Target, the archaeal DNA-directed RNA polymerase subunit Rpo4: MAKIKRMDPITTAEARTLLEREEENLNTFQEDVLRYLRKFSKLGEEKAKELVERLEKDFNIDKYVAVQIVNIMPEDVNTLKVLLPTGLLISEDTLKKIVDVISEYREK

Starting design, a 73-residue minibinder: SIEAELQELFDEFVAYYAKALAEAKKNGESEEEKEEIDSFFKSTFRVATAVLKNDPSEEDRLVALAILNSIIS

Structure prediction before any mutation:
């Protein structure tokens, strides 16, 4: 069986915040993890949570999938499609809208 | 693409680790228990980051993907 159970997921932005709260107490490994999170987390915690909620409500995307989308912040439809579960059918127009919404949240 | 899938799984792995560590600290778990969490994640983290930072062969990418899938699924 898998050693990590799927739990109520969090974004890498949220994970970054969790480690930053303990920054003075991190060991060397945990500092490397925080360095990764700072480099690859693309939104602040508040915006990431807001975008997850928007994907769920406006596009009816399951929370697990929405968290993965926010962690990756895909720049085009082809990358977004890779993140979608097999069998989830979303029209090309809707996929473009999702990419546009992601672009609204991107920090530049 | 394989890169996007690998990044997705690694992000999930790292986020899970951060959550597990925060919960362990909140629950007052011993330093030994927290070190067990670190030991479990450390080797996978090192392998995956090395694969992601270098221009790995397709074979190396598939190995990293298999490792992450076995841990997460």

The site combined the target's N-terminal loop, around Ile4 to Ile10, with a helical surface bearing Phe29, Gln30, Val33 and Tyr36. Binder helix 1 ran across it from target Ile72 to target Glu22. Helix 2 covered target Phe29, and the end of helix 3 paired with the backbone of target Ile4. All structures were computed, and every outcome was predicted from them rather than measured.

## Variant 1: Glu8His

Glu8, in binder helix 1, rested against target Gln68 and was changed to histidine. The modelled interaction got weaker, and the starting design remained the running best. The variant could not be placed reliably on the target, leaving no new contacts to interpret. A bulky, rigid ring may have fitted this spot poorly.

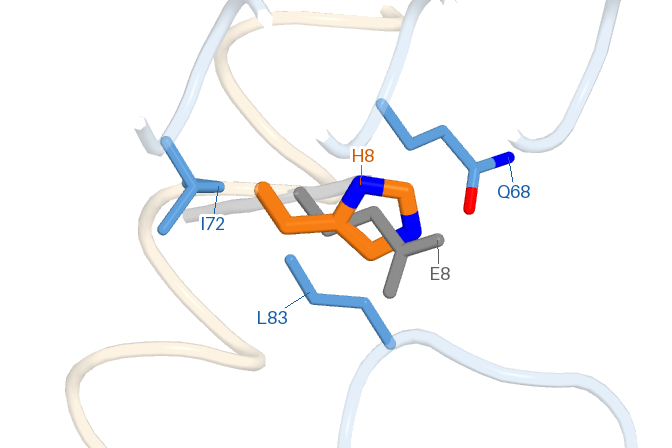
Glu8His near target Gln68, Ile72 and Leu83, with the old side chain gray, the new one orange and target residues blue. Throughout, dashed lines are the polar contacts of just the one model drawn; some don't hold up in repeat predictions, and the text doesn't count them.

## Variant 2: Leu21Ser

Farther along helix 1, serine replaced a leucine that lay against target Gln30. This weakened the modelled interaction and was dropped. No dependable binding arrangement emerged, but a small polar residue plausibly gave up useful nonpolar packing.

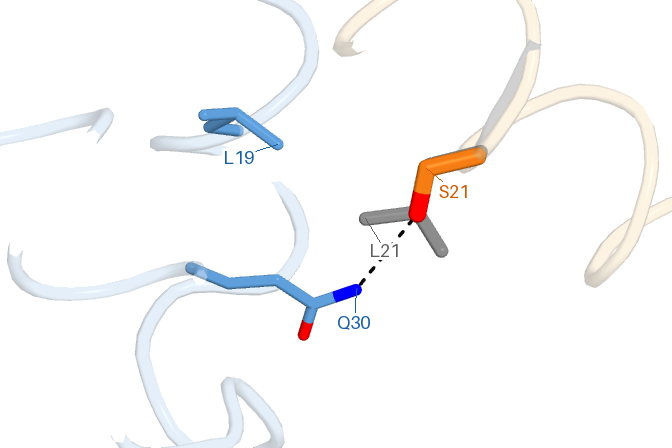
Leu21Ser beside target Leu19 and Gln30.

## Variant 3: Ala4Ile

Binder Ala4, early in helix 1, only grazed target Ile72 and Val82. With isoleucine there, the modelled interaction got stronger, and the variant became the running best. The new side chain packed against target Thr79, Val82 and Leu83, probably burying a largely hydrophobic patch that a methyl group could hardly reach.

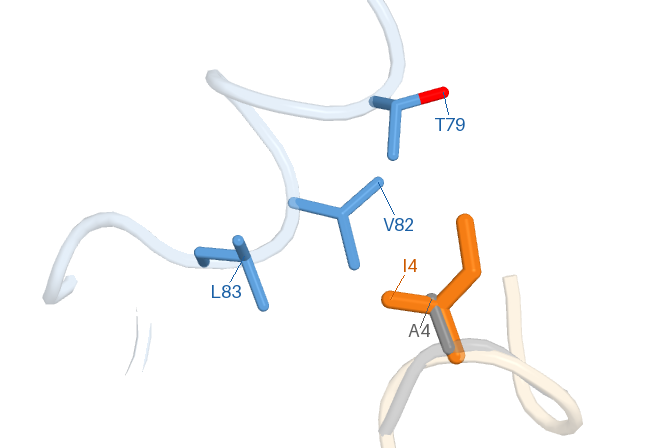
Ala4Ile with target Thr79, Val82 and Leu83.

## Variant 4: Glu8Asp

In the running best, binder Glu8 hydrogen-bonded to target Gln68 and touched both that residue and Leu83. Shortening it to aspartate strengthened the modelled interaction, and the edit was kept. Aspartate retained those contacts and added target Ile72. Since the charge was the same, the gain likely came from the fit of a shorter, less flexible side chain.

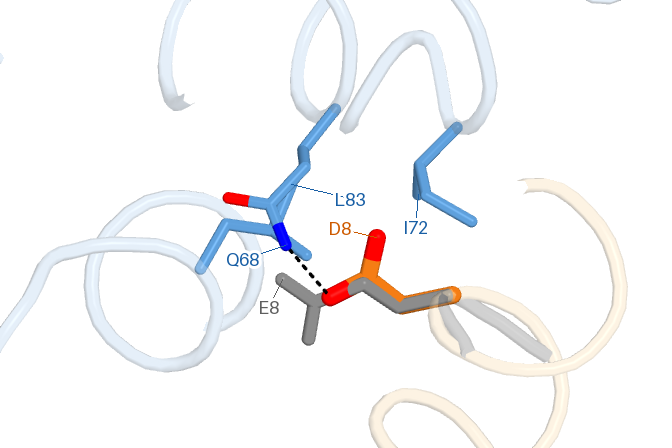
Glu8Asp with target Gln68, Ile72 and Leu83.

## Variant 5: Asp8Ala and Phe10Leu

Two helix 1 residues changed together. Alanine replaced the aspartate bonded to target Gln68, and leucine replaced the phenylalanine lying on target Tyr36. The modelled interaction grew stronger, and both edits were carried forward.

Binder Ala8 touched only target Ile72, while Leu10 stayed on target Tyr36. Elsewhere, binder Glu5 reached target Val82, binder Lys19 formed a salt bridge with target Asp8, and binder Thr49 met target Tyr36. The hydrogen bond to Gln68 appeared dispensable. Smaller side chains may have let the helices settle better, though neither edit could be credited alone.

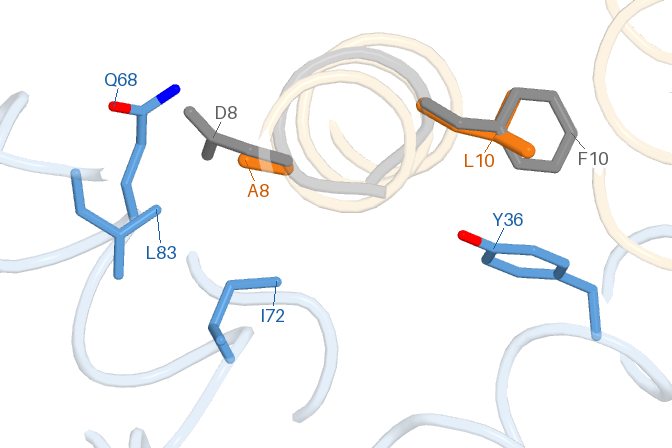
Asp8Ala and Phe10Leu among target Tyr36, Gln68, Ile72 and Leu83.

## Variant 6: Arg46Tyr

Binder Arg46, in helix 2, had no lasting contact with the target. Changing it to tyrosine gave a stronger modelled interaction and a new running best. Tyr46 lay against target Phe29 and Asp32 and hydrogen-bonded to the latter, although binder Glu5 left target Val82. Tyrosine probably suited this spot because it offered a ring to the aromatic neighbor and a hydroxyl to the acidic one.

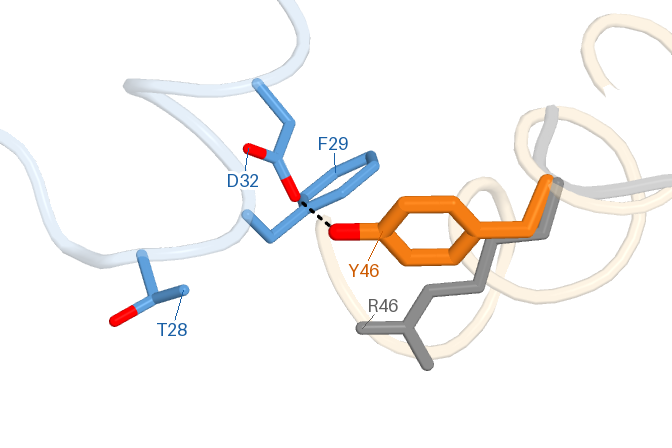
Arg46Tyr near target Thr28, Phe29 and Asp32.

## Variant 7: Lys42Arg

Arginine was tried in place of Lys42, a helix 2 residue leaning on target Phe29. The modelled interaction was essentially unchanged, so lysine stayed. Arginine made the same contact, suggesting that either long, positive side chain could cover the ring.

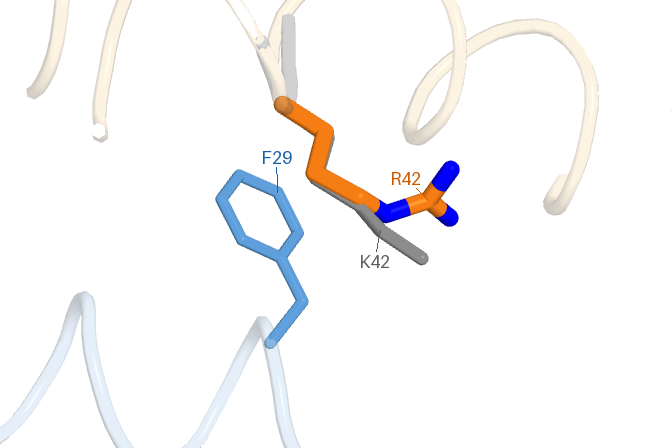
Lys42Arg beside target Phe29.

## Variant 8: Ile71Val

Binder Ile71, in helix 3, packed against target Ile4 and shared a backbone hydrogen bond with it. Trimming it to valine made no clear difference to the modelled interaction, and the edit was not kept. Both contacts survived. The backbone bond did not require a particular side chain, and the smaller branched residue apparently packed well enough.

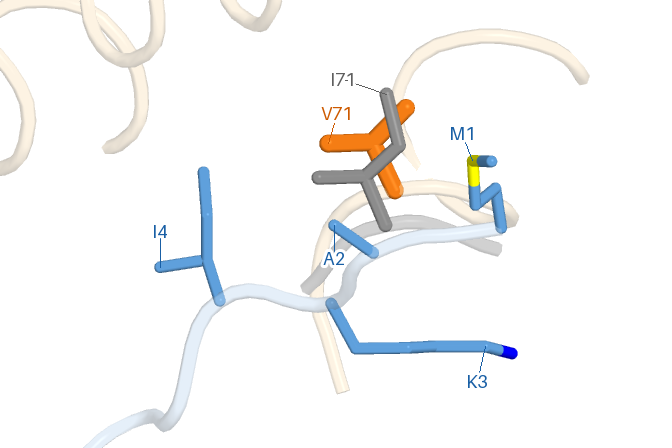
Ile71Val with target Met1, Ala2, Lys3 and Ile4.

## Variant 9: Lys19Phe and Ile72Ala

Lys19, in binder helix 1, touched target Ile10 and held target Asp8 through a salt bridge and a hydrogen bond to its backbone. Binder Ile72, in the C-terminal tail, rested on target Arg6. With phenylalanine and alanine in their respective places, the modelled interaction got weaker, and the pair was discarded.

Phe19 touched target Met7, while Ala72 made no persistent contact. Binder Tyr16 gained target Met7 and binder Glu36 gained target Met1. However, the salt bridge from binder Glu12 to target Arg6 disappeared, and target Ile4 lost its packing with binder Phe13 and its backbone bond to binder Ile71. A looser hold on the target's N-terminal loop was the likely cost, and either edit could have contributed.

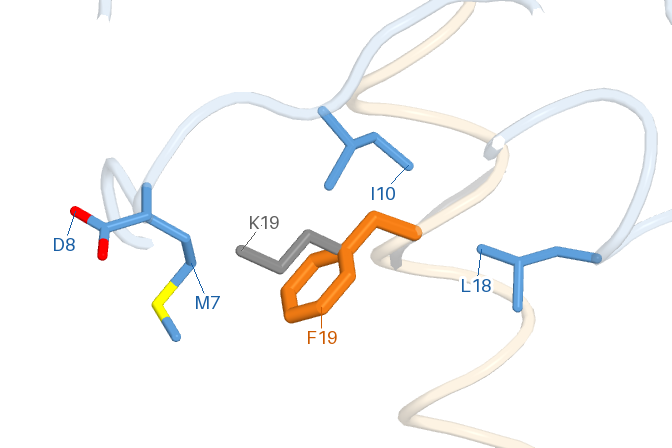
Lys19Phe near target Met7, Asp8, Ile10 and Leu18.

## Variant 10: Tyr17Phe

This edit removed the hydroxyl from Tyr17, a helix 1 residue that sat against target Phe29, Gln30 and Val33 and hydrogen-bonded to Gln30. The modelled interaction held about level, and tyrosine was retained. Phenylalanine preserved the packing without the hydrogen bond, which suggested that the ring did most of the work.

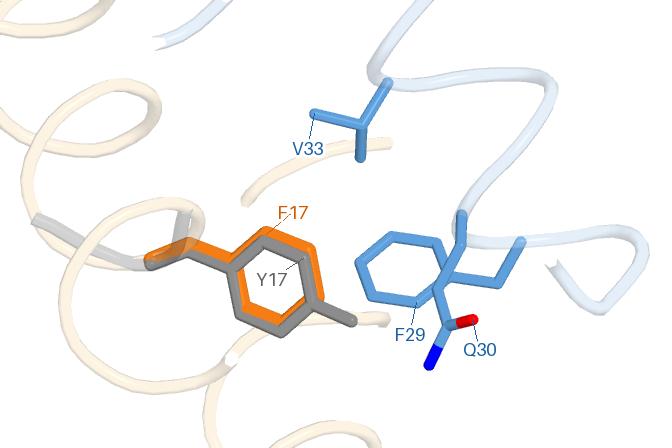
Tyr17Phe with target Phe29, Gln30 and Val33.

## Variant 11: Ile72Leu

Binder Ile72, the tail residue on target Arg6, was exchanged for its isomer leucine. Little changed in the strength of the modelled interaction, and the running best stood. Leu72 touched target Ile4 and Arg6 and hydrogen-bonded to Arg6 through its own backbone, but binder Ile71 and Ser73 lost their backbone bonds to target Ile4. The gains and losses seemed to cancel.

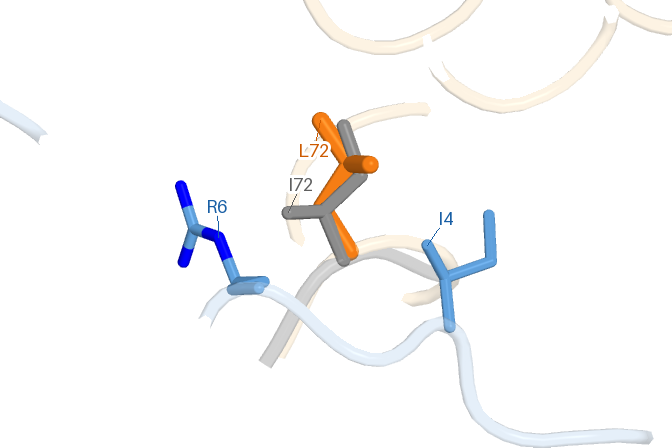
Ile72Leu beside target Ile4 and Arg6.

## Variant 12: Asp38His and Phe41Leu

Both edits fell in binder helix 2. Asp38 had hydrogen-bonded to target Asn27 and Gln30 and touched Phe29, while Phe41 had spanned target Ile4 and Phe29. The modelled interaction became much weaker, and neither edit was kept.

His38 held on to target Asn27 and Phe29 but lost the bond to Gln30, and Leu41 scarcely reached either former partner. Binder Ser73 also lost its backbone bond to target Ile4, though binder Phe40 picked up target Met1. Poorer hydrogen bonding and thinner packing may both have mattered.

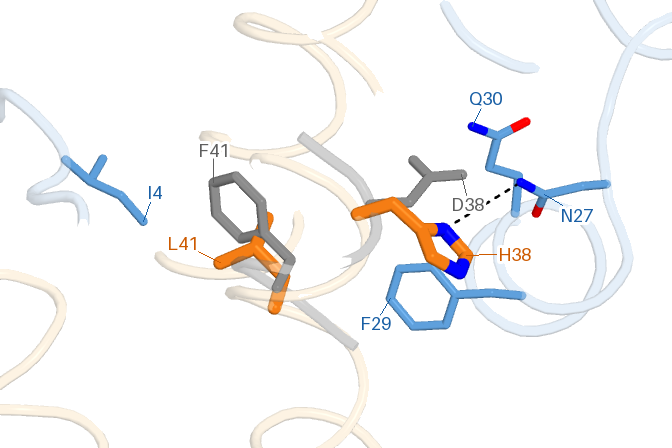
Asp38His and Phe41Leu with target Ile4, Asn27, Phe29 and Gln30.

## Variant 13: Lys25Phe and Asp38His

Here Asp38His, at the binder residue bonded to target Asn27 and Gln30, was paired with phenylalanine in place of Lys25, which touched target Glu22 from helix 1. The result was a weaker modelled interaction, so the running best did not change.

Phe25 lay against target Glu22, Asn25 and Leu26, but His38 lost the hydrogen bonds and merely brushed target Phe29 and Gln30. Among other shifts, binder Phe40 moved from target Ile4 to Met1. Both variants carrying His38 had fared badly, hinting that the target's amides preferred a compact carboxylate, but that edit was never tested alone.

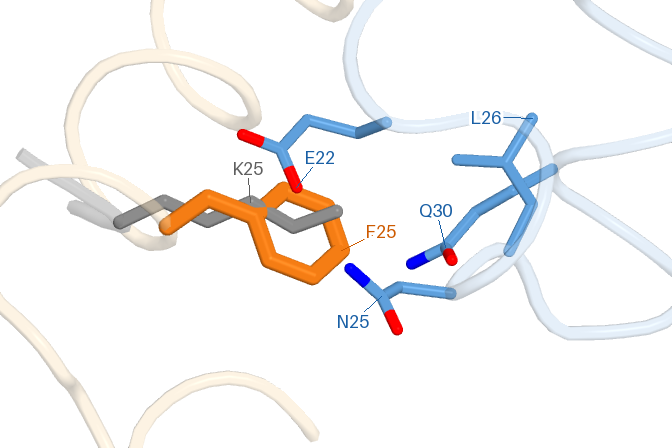
Lys25Phe near target Glu22, Asn25, Leu26 and Gln30.

## Variant 14: Phe41Trp

Binder Phe41, in contact with target Ile4 and Phe29, was enlarged to tryptophan. The modelled interaction weakened, and the edit was set aside. Trp41 kept both partners and binder Glu5 regained target Val82, so the contacts did not explain the result. The double ring may have been awkward to accommodate.

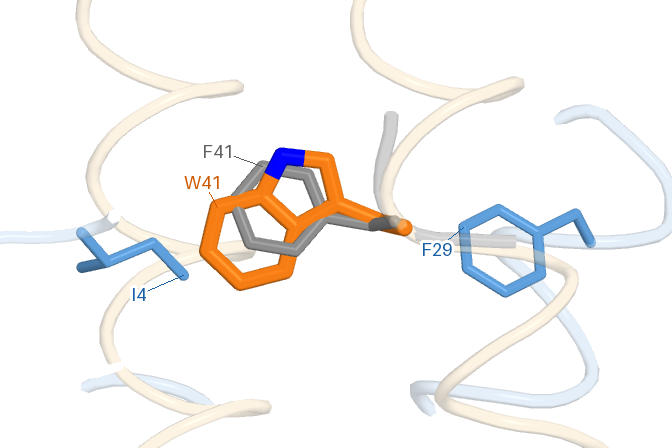
Phe41Trp with target Ile4 and Phe29.

## Variant 15: Asp11Glu and Tyr17Glu

Two helix 1 residues became glutamate. Asp11 had touched target Thr12 and Asn71 and hydrogen-bonded to Tyr36, while Tyr17 had covered target Phe29, Gln30 and Val33. A far weaker modelled interaction followed, and the pair was dropped.

Glu11 kept the aspartate's partners, but Glu17 retained only target Phe29. Losses elsewhere included the salt bridge from binder Lys19 to target Asp8 and the packing of binder Asp38 on target Phe29. Trading a ring for a charge beside hydrophobic residues seemed the likelier cause, although a cost from Asp11Glu could not be excluded.

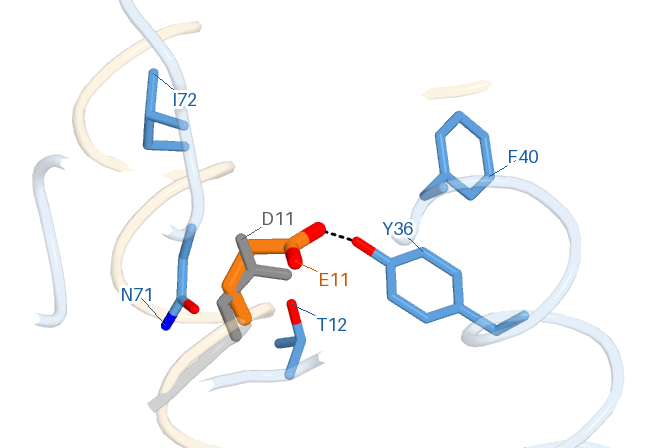
Asp11Glu among target Thr12, Tyr36, Phe40, Asn71 and Ile72.

## Variant 16: Ala18Gln

Glutamine replaced binder Ala18, which faced target Ala15 and Leu19 from helix 1. The modelled interaction got much weaker, and alanine stayed. The predicted placement was too uncertain to supply contacts. The helices probably approached too closely here to admit a long polar side chain.

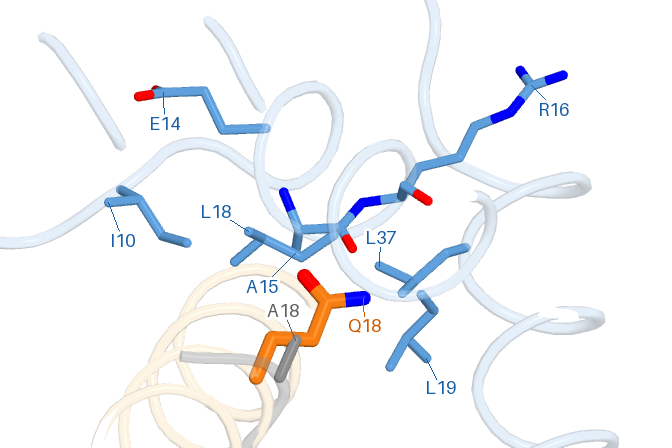
Ala18Gln laid onto the earlier design's pose, with target Ile10, Glu14, Ala15, Arg16, Leu18, Leu19 and Leu37.

## Variant 17: Lys34Ile

Binder Lys34, in helix 2, had no regular partner on the target. Isoleucine at this position made the modelled interaction stronger and joined the running best. It only skimmed target Gln30, while binder Lys25 gained a hydrogen bond to the backbone of target Asn25. So little direct contact hardly explained the gain, which may have come from a shift in how the binder's helices sat.

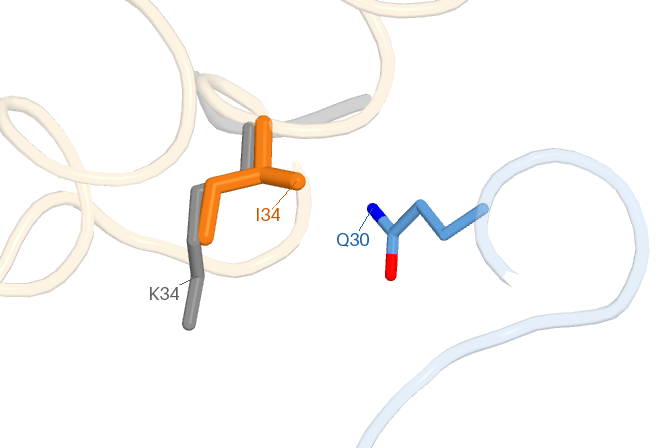
Lys34Ile near target Gln30.

## Variant 18: Leu21Phe and Phe41Tyr

Binder Leu21, on target Gln30, became phenylalanine, and binder Phe41, on target Ile4 and Phe29, became tyrosine. Together they strengthened the modelled interaction, and both were kept.

Phe21 spread across target Leu19, Glu22, Leu26 and Gln30, whereas Tyr41 retained only target Ile4. Binder Tyr16 gained packing against target Arg6 and a hydrogen bond to the backbone of Met7, and the backbone of binder Asp11 bonded to target Tyr36. The hydrogen bonds from binder Tyr17 and Lys25 were lost. Broader hydrophobic coverage at position 21 was a plausible reason, consistent with the serine result, but the two edits were not separated.

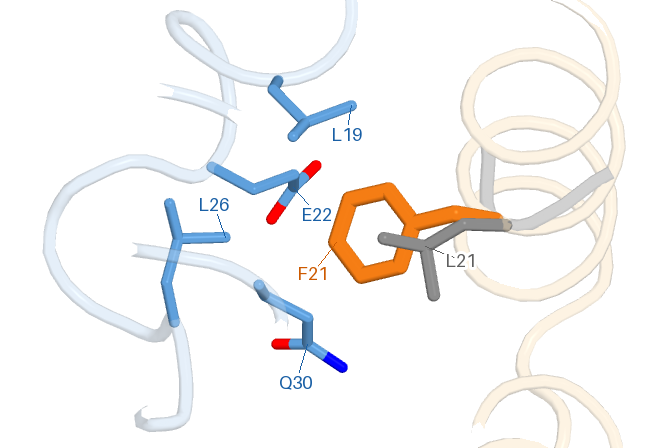
Leu21Phe with target Leu19, Glu22, Leu26 and Gln30.

## The resulting design

Variant 18 was the overall best, with a confidently predicted interface and a far stronger modelled interaction than the starting design. It carried Ala4Ile, Glu8Ala, Phe10Leu, Leu21Phe, Lys34Ile, Phe41Tyr and Arg46Tyr.

Final sequence: SIEIELQALLDEFVAYYAKAFAEAKKNGESEEEIEEIDSFYKSTFYVATAVLKNDPSEEDRLVALAILNSIIS

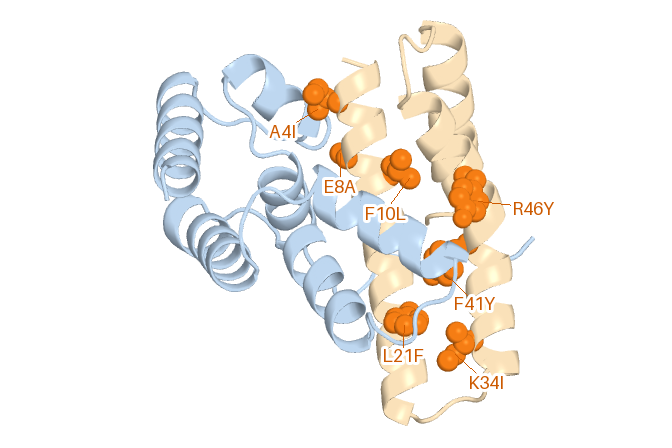
The whole final complex, with the target pale blue, the binder pale orange and side chains that differ from the start as orange spheres.

## What the target wanted from a binder

Along binder helix 1, the predictions favored side chains sized to the available room. A branched hydrophobic residue at position 4 reached target Val82 and Leu83. An aromatic ring at 17, with or without a hydroxyl, covered target Phe29 and Val33, and another at 21, introduced in a paired edit, covered target Leu19 and Leu26. Small residues suited positions 8 and 18.

On helix 2, they favored tyrosine at 46, beside target Phe29 and Asp32, and isoleucine at 34 for less evident reasons. Evidence drawn mostly from paired edits supported aspartate at 38 for target Asn27 and Gln30, and a single aromatic ring at 41 for target Ile4. The target's N-terminal loop was also held by binder Glu12, Tyr16, Lys19 and the C-terminal backbone. Conservative edits at binder positions 42, 71 and 72 made little difference.

The predictions argued against histidine at binder position 8, glutamine at 18, serine at 21 and tryptophan at 41. With less certainty, they also discouraged an acidic residue at 17, histidine at 38, leucine at 41, and removing the charge at 19 while truncating 72.